The site on the actinomycete mRNA interferase RelE/StbE poses a mixed chemical problem. A strand and neighbouring helices present aliphatic side chains among acidic and basic ones, so a nanobody has to cover greasy surface while accommodating the charges around it. Every structure here is a model, and the verdicts come from computed assessments of the interface, not from measured affinities.

Target sequence: MSGWHLEITRDALKTLGKIDKPMRRRLQTAIDNLADNPRPNGVVALTSEPGYLRLRVGDYRVIYRVEDERLVVVVVDLGHRREIYDR

Starting nanobody: QVQLVESGGGSVQAGGSLRLSCAASGNLSNVISYGWFRQAPGKEREGVAALVPDSPLRYYADSVKGRFTVSLDNAKNTVYLQMNSLKPEDTALYYCAADEYNDDDDDDDGGVTTYWGQGTQVTVSA

Backbone model:
Amino acid sequence: MSGWHLEITRDALKTLGKIDKPMRRRLQTAIDNLADNPRPNGVVALTSEPGYLRLRVGDYRVIYRVEDERLVVVVVDLGHRREIYDR
Amino acid sequence: QVQLVESGGGSVQAGGSLRLSCAASGNLSNVISYGWFRQAPGKEREGVAALVPDSPLRYYADSVKGRFTVSLDNAKNTVYLQMNSLKPEDTALYYCAADEYNDDDDDDDGGVTTYWGQGTQVTVSA
Repeated sequence: MSGWHLEITRDALKTLGKIDKPMRRRLQTAIDNLADNPRPNGVVALTSEPGYLRLRVGDYRVIYRVEDERLVVVVVDLGHRREIYDR
Repeated sequence: QVQLVESGGGSVQAGGSLRLSCAASGNLSNVISYGWFRQAPGKEREGVAALVPDSPLRYYADSVKGRFTVSLDNAKNTVYLQMNSLKPEDTALYYCAADEYNDDDDDDDGGVTTYWGQGTQVTVSA
């Protein structure tokens, strides 16, 4: 499959840079793989924000959307699962 | 430490193209992103484009999407900004920046230090 272009919002990029290096590398690898397969097994659609998908990477979540017409994946948010209100 | 030196600025007519270069040196092993920013007289500095080394991830401001392309030559440790279809509104001082993750998490910025170049002027005439 030809690769998808990967975009990221400015805020998500800053968040990624603040994550400890071992976890940042895991997140980066998982995000990079979306260029080959934008809907890997295990992703879920967000019910609260239609059109957005959630990818789990350990204790972290990556929120993104797929723009099929442009062949672009846009990472819009990422963070630790505790930053989602679920305590 | 990271040092950044920009070059390639100049004057061009609207519709023209320029390629900016940013030579990075020093200890680059902890650089997590490179970016380009710009500041026009009387305006705030704004992010233009960014990339993650060894990754296809890119950021572009809406005002430059489709016209500007950021890239990295790892062999030369040089970041480029290819600027096509230039408009007078693109006139600004352009800065290269690098974000470095440091292992010392004892400051409030979350362990990220940003290094800046000196800037290179781009002037686009009508």

Initially, the binder's CDR2 lies along the target strand, with R58 making backbone hydrogen bonds to target L6 and I8. Binder I32 in CDR1 and Y101 in CDR3 meet target R24, and framework K65 forms a salt bridge with target E7. All mutations are in the binder, and each variant is compared with the parent sequence, meaning the best design so far.

L57P replaces a CDR2 leucine that rests against target L6, I8 and I31. The predicted annotation is strongly affinity-reducing. No reliable pose emerges, possibly because proline both removes hydrophobic reach and constrains the backbone beside the strand pairing.

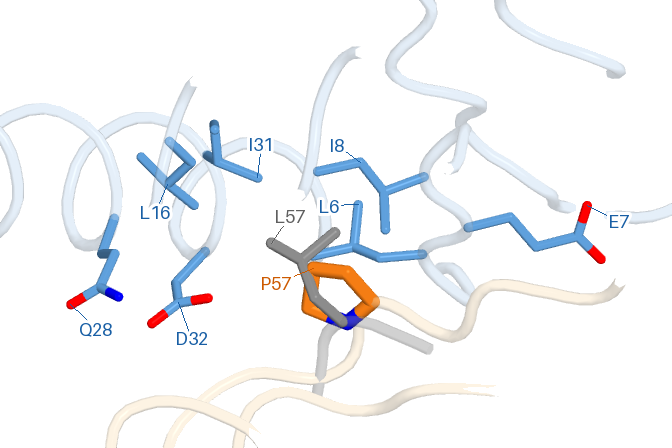
L57P near target L6, I8 and I31, with the old side chain gray, the new one orange and target residues blue. In every panel, a dashed line is a polar contact in that particular model; the description keeps to bonds found in a majority of the models.

L57E puts an acid in place of the same leucine, against target L6, I8 and I31. With this mutation, affinity is expected to fall sharply. The binder again cannot be placed with confidence, and the cost of burying a carboxylate among hydrocarbons is a likely cause.

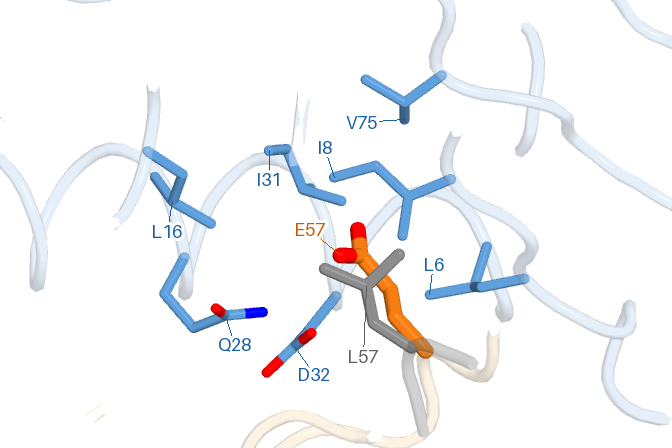
L57E laid onto the parent's pose, near target L6, I8 and I31.

Y101I changes the tyrosine that hydrogen-bonds to target D20 and leans on R24. Its modelled affinity comes out behind the parent sequence. Isoleucine only grazes target G17, K18 and R24, so losing the hydroxyl and ring probably matters. Other contacts also shift: binder D99 gains a salt bridge with target R10, while binder K65 approaches the like-charged target R65.

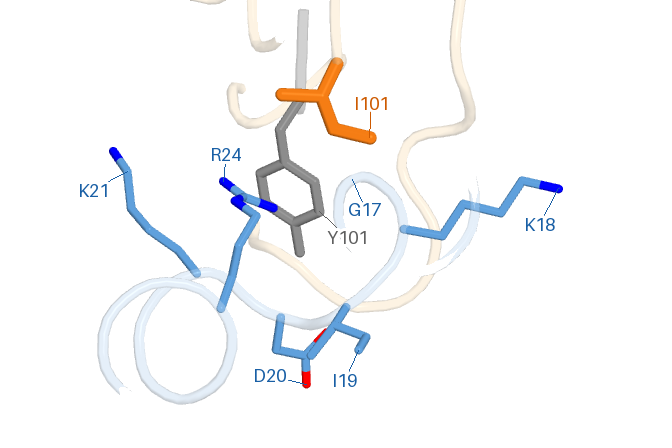
Y101I beside target G17, K18, D20 and R24.

Y59A and D109I together remove a CDR2 ring lying against target R10 and a CDR3 acid with no consistent target contact. The pair is predicted to be roughly affinity-neutral and is not kept. A59 touches target I8, and binder F37 now meets target R10, which suggests that the tyrosine is replaceable.

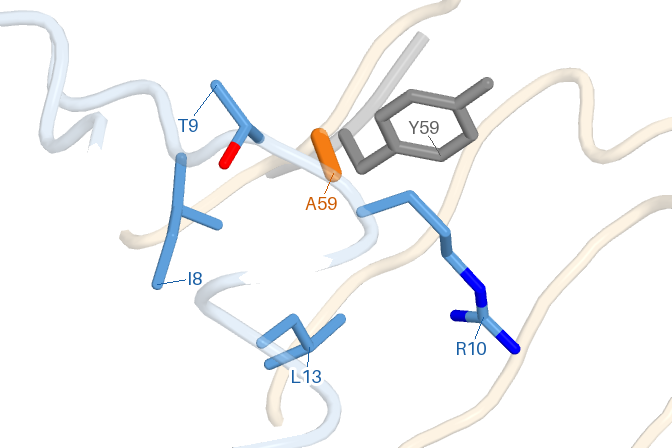
Y59A with target I8, T9, R10 and L13.

P56F replaces a CDR2 proline in contact with target L6 and D32. Affinity is predicted to increase, and this variant becomes the parent sequence. F56 reaches target M1 and A35 as well as L6 and D32, and its backbone hydrogen-bonds to D32. Proline has no amide hydrogen to donate, so that bond may explain the gain, perhaps helped by the wider packing. Nearby, binder L57 loses contact with target L6.

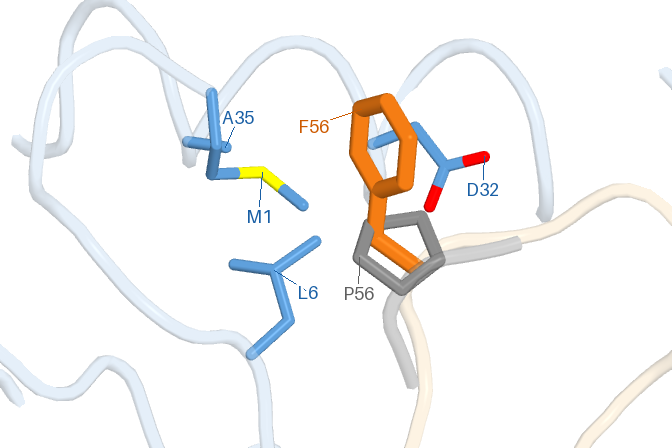
P56F among target M1, L6, D32 and A35.

L57F enlarges the leucine, which now sits against target I8 and I31. In computed affinity, the variant comes out far behind. The ring touches target I8, L16, Q28, I31 and D32, but binder Y101 loses its hydrogen bond to target D20. The extra bulk may disturb how the binder seats, despite the added contacts.

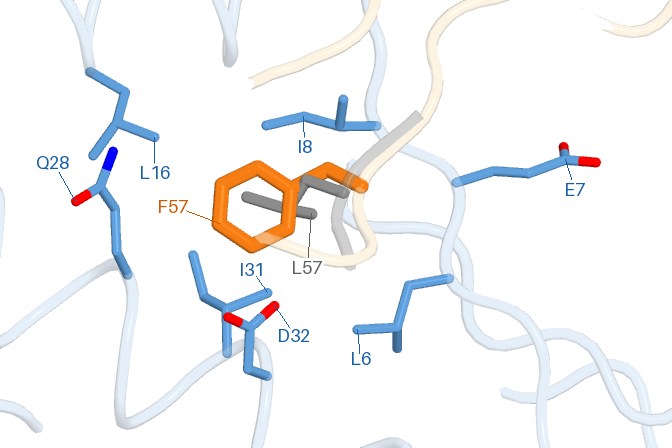
L57F with target I8, L16, Q28, I31 and D32.

V52L lengthens a CDR2 valine that only brushes target L13 and Q28. The prediction labels it affinity-reducing. Leucine settles against target L13, L16 and Q28, and binder L57 regains target L6. These contacts do not explain the loss, although crowding is possible.

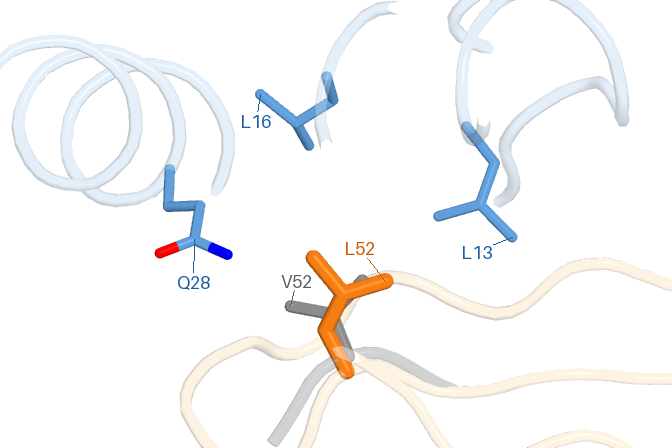
V52L facing target L13, L16 and Q28.

S55H and L57V alter a CDR2 serine hydrogen-bonded to target D32 and the leucine on target I8 and I31. With both present, affinity is expected to drop substantially. H55 keeps the bond and contacts target Q28, while V57 touches target L6, E7 and I8 but not I31. Losing that helix contact is a plausible cause, though the two mutations cannot be separated.

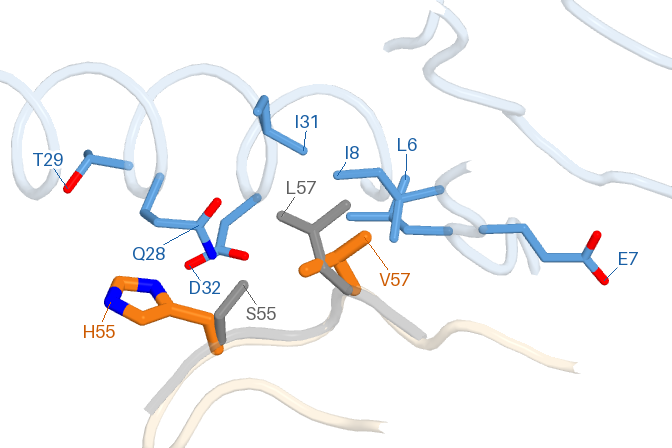
S55H and L57V near target L6, I8, Q28, I31 and D32.

S55G removes the serine side chain that bonds to target D32. Set against the parent sequence, its predicted affinity comes out behind. Glycine hardly reaches D32, and binder Y59 loses contact with target I8. The missing hydrogen bond or a floppier loop could be responsible.

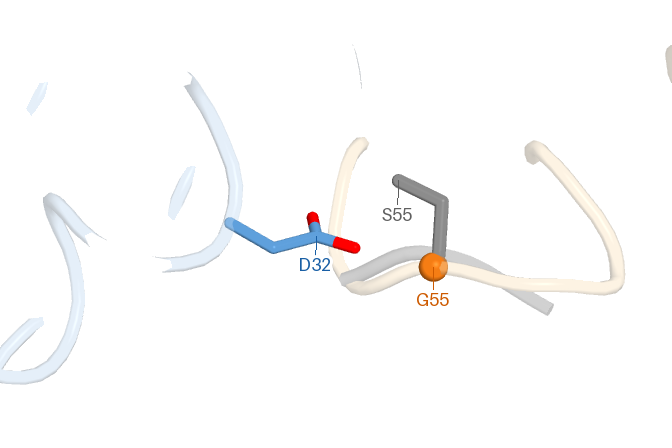
S55G next to target D32.

Y59Q replaces the tyrosine, which in this parent lies along target I8, T9 and R10. The computed verdict is about affinity-neutral, so the parent sequence stands. Glutamine covers the same residues, supporting the idea that this position does not need a ring.

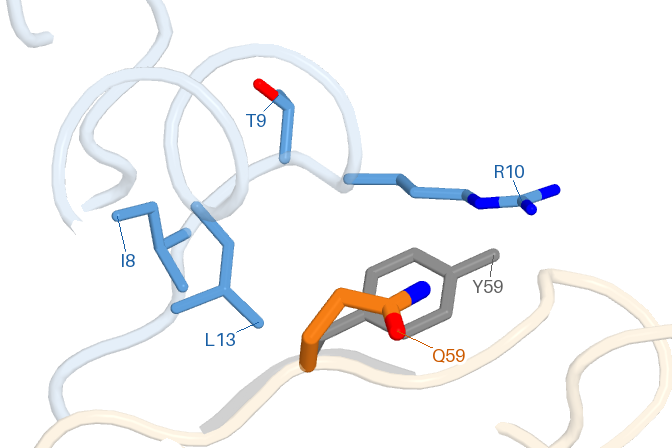
Y59Q alongside target I8, T9 and R10.

F56V shrinks the residue that contacts target M1, L6, D32 and A35 and bonds to D32 through its backbone. Modelled affinity decreases steeply. Valine still touches target L6 and D32, but the other contacts and the backbone bond are gone. Its branching close to the main chain may disfavor the geometry that bond needs.

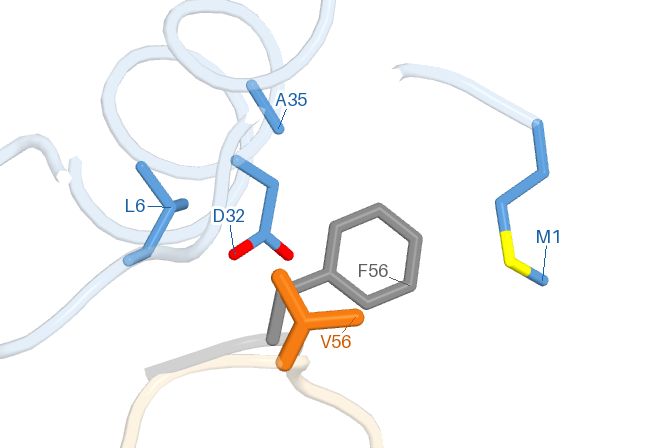
F56V with target M1, L6, D32 and A35.

D54N and F56L change a CDR2 aspartate that skims target D32 and the same phenylalanine, spanning target M1, L6, D32 and A35. Predicted affinity comes out about even, and neither is carried forward. N54 remains peripheral. L56 touches only target L6 and D32, as valine does, yet keeps the backbone bond. That points to the bond mattering more than the ring, with the caveat that D54N is also present.

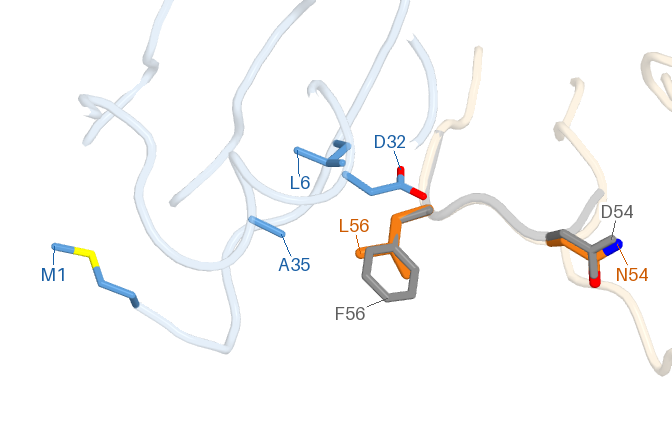
D54N and F56L near target M1, L6, D32 and A35.

L57Y introduces a phenol where leucine meets target I8 and I31. It is predicted to be strongly affinity-reducing. Tyrosine contacts target Q28 and I31 and hydrogen-bonds to D32 and the Q28 backbone, but the pose shifts, and binder S55 and F56 both lose their bonds to target D32. As with phenylalanine, the ring seems to fit only at the expense of interactions elsewhere.

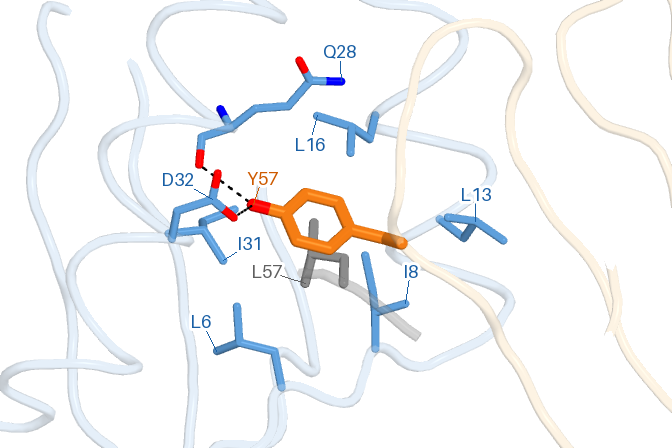
L57Y among target I8, Q28, I31 and D32.

F56K swaps the ring on target M1, L6, D32 and A35 for a flexible, charged chain. Affinity is expected to stay roughly put, and the parent sequence keeps F56. Lysine touches target L6 and D32 and preserves the backbone bond, again suggesting that quite different side chains will serve if that bond survives.

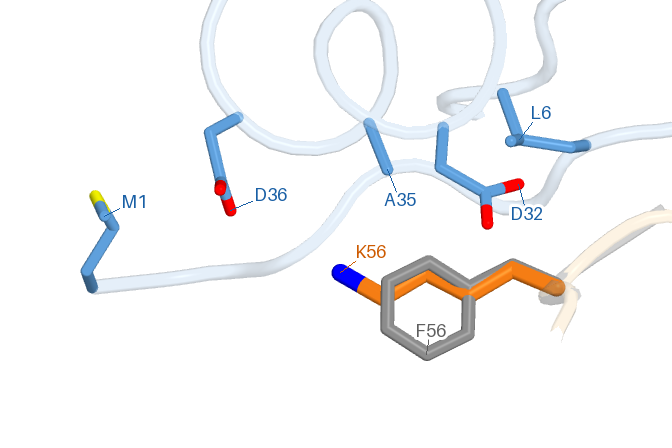
F56K near target L6, D32, A35 and D36.

L57K brings lysine to the leucine's place against target I8 and I31. Its computed affinity trails the parent sequence by a wide margin. There is no dependable pose to inspect, but the similar result with glutamate suggests that this hydrophobic patch tolerates neither charge.

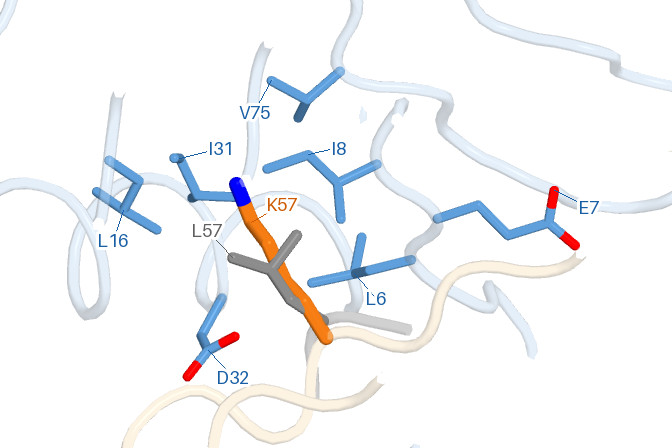
L57K laid onto the parent's pose, near target I8, L16 and I31.

V112T adds polarity to a CDR3 valine in marginal contact with target G17. The predicted annotation is affinity-enhancing, and the mutation joins P56F in the parent sequence. Threonine is just as marginal at G17, while binder Y101 gains contact with target K18. The direct contacts do not explain the gain, though a subtle adjustment of CDR3 might.

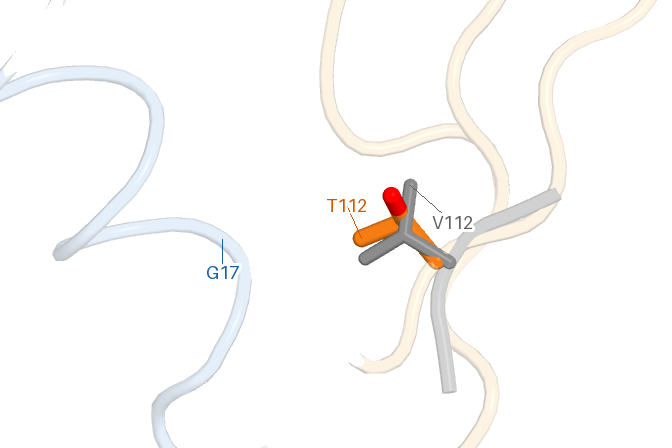
V112T beside target G17.

I32N and F56R change the isoleucine on target G17 and R24 and the phenylalanine now on target L6, D32 and A35. With this pair, affinity is predicted to increase, and both are kept. N32 retains its neighbours and adds a hydrogen bond to the backbone of target G17. R56 preserves the packing and backbone bond and adds a salt bridge with target D36, although binder D54 loses one with target R25. Either new interaction could help, but neither mutation is tested alone.

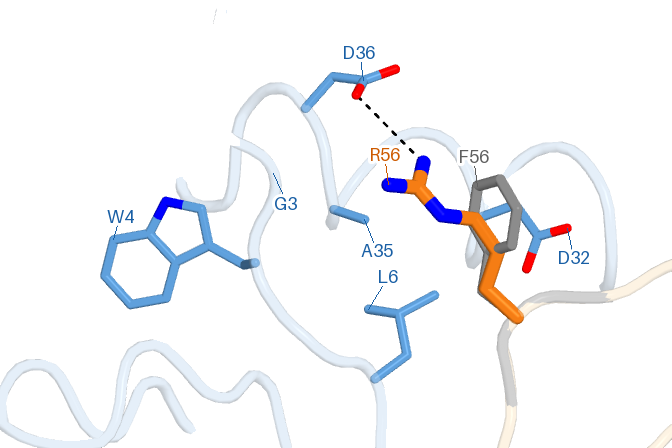
F56R with target L6, D32, A35 and D36.

The best design overall therefore carries I32N, P56R and V112T relative to the start. Its interface is confidently modelled, and its predicted binding is far better than that of the starting nanobody.

Final sequence: QVQLVESGGGSVQAGGSLRLSCAASGNLSNVNSYGWFRQAPGKEREGVAALVPDSRLRYYADSVKGRFTVSLDNAKNTVYLQMNSLKPEDTALYYCAADEYNDDDDDDDGGTTTYWGQGTQVTVSA

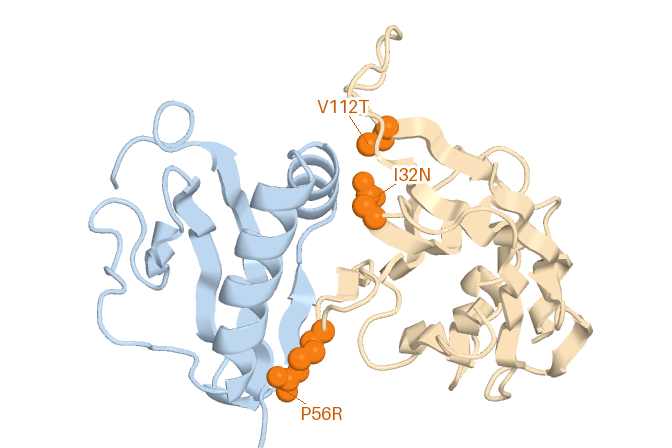
The whole final complex, with the target pale blue, the binder pale orange and the side chains changed by I32N, P56R and V112T as orange spheres.

For this target, the predictions favor a binder anchored through CDR2, with the R58 backbone paired to target L6 and I8 and a leucine at 57 against target I8 and I31. Target D32 is best met by both the binder's S55 and the backbone at position 56. Phenylalanine, leucine, lysine and arginine at 56 all keep that backbone bond, and arginine also reaches target D36.

Around this core, the favored binder has tyrosine at 101 to bond with target D20, threonine at 112 and, in combination with R56, asparagine at 32 facing the target G17 backbone. Binder position 59 appears tolerant, while the salt bridge from binder K65 to target E7 persists but is untested. The models argue against charge, proline or aromatic rings at 57, and probably valine there too. They also disfavor proline or valine at 56, glycine at 55, leucine at 52 and isoleucine at 101.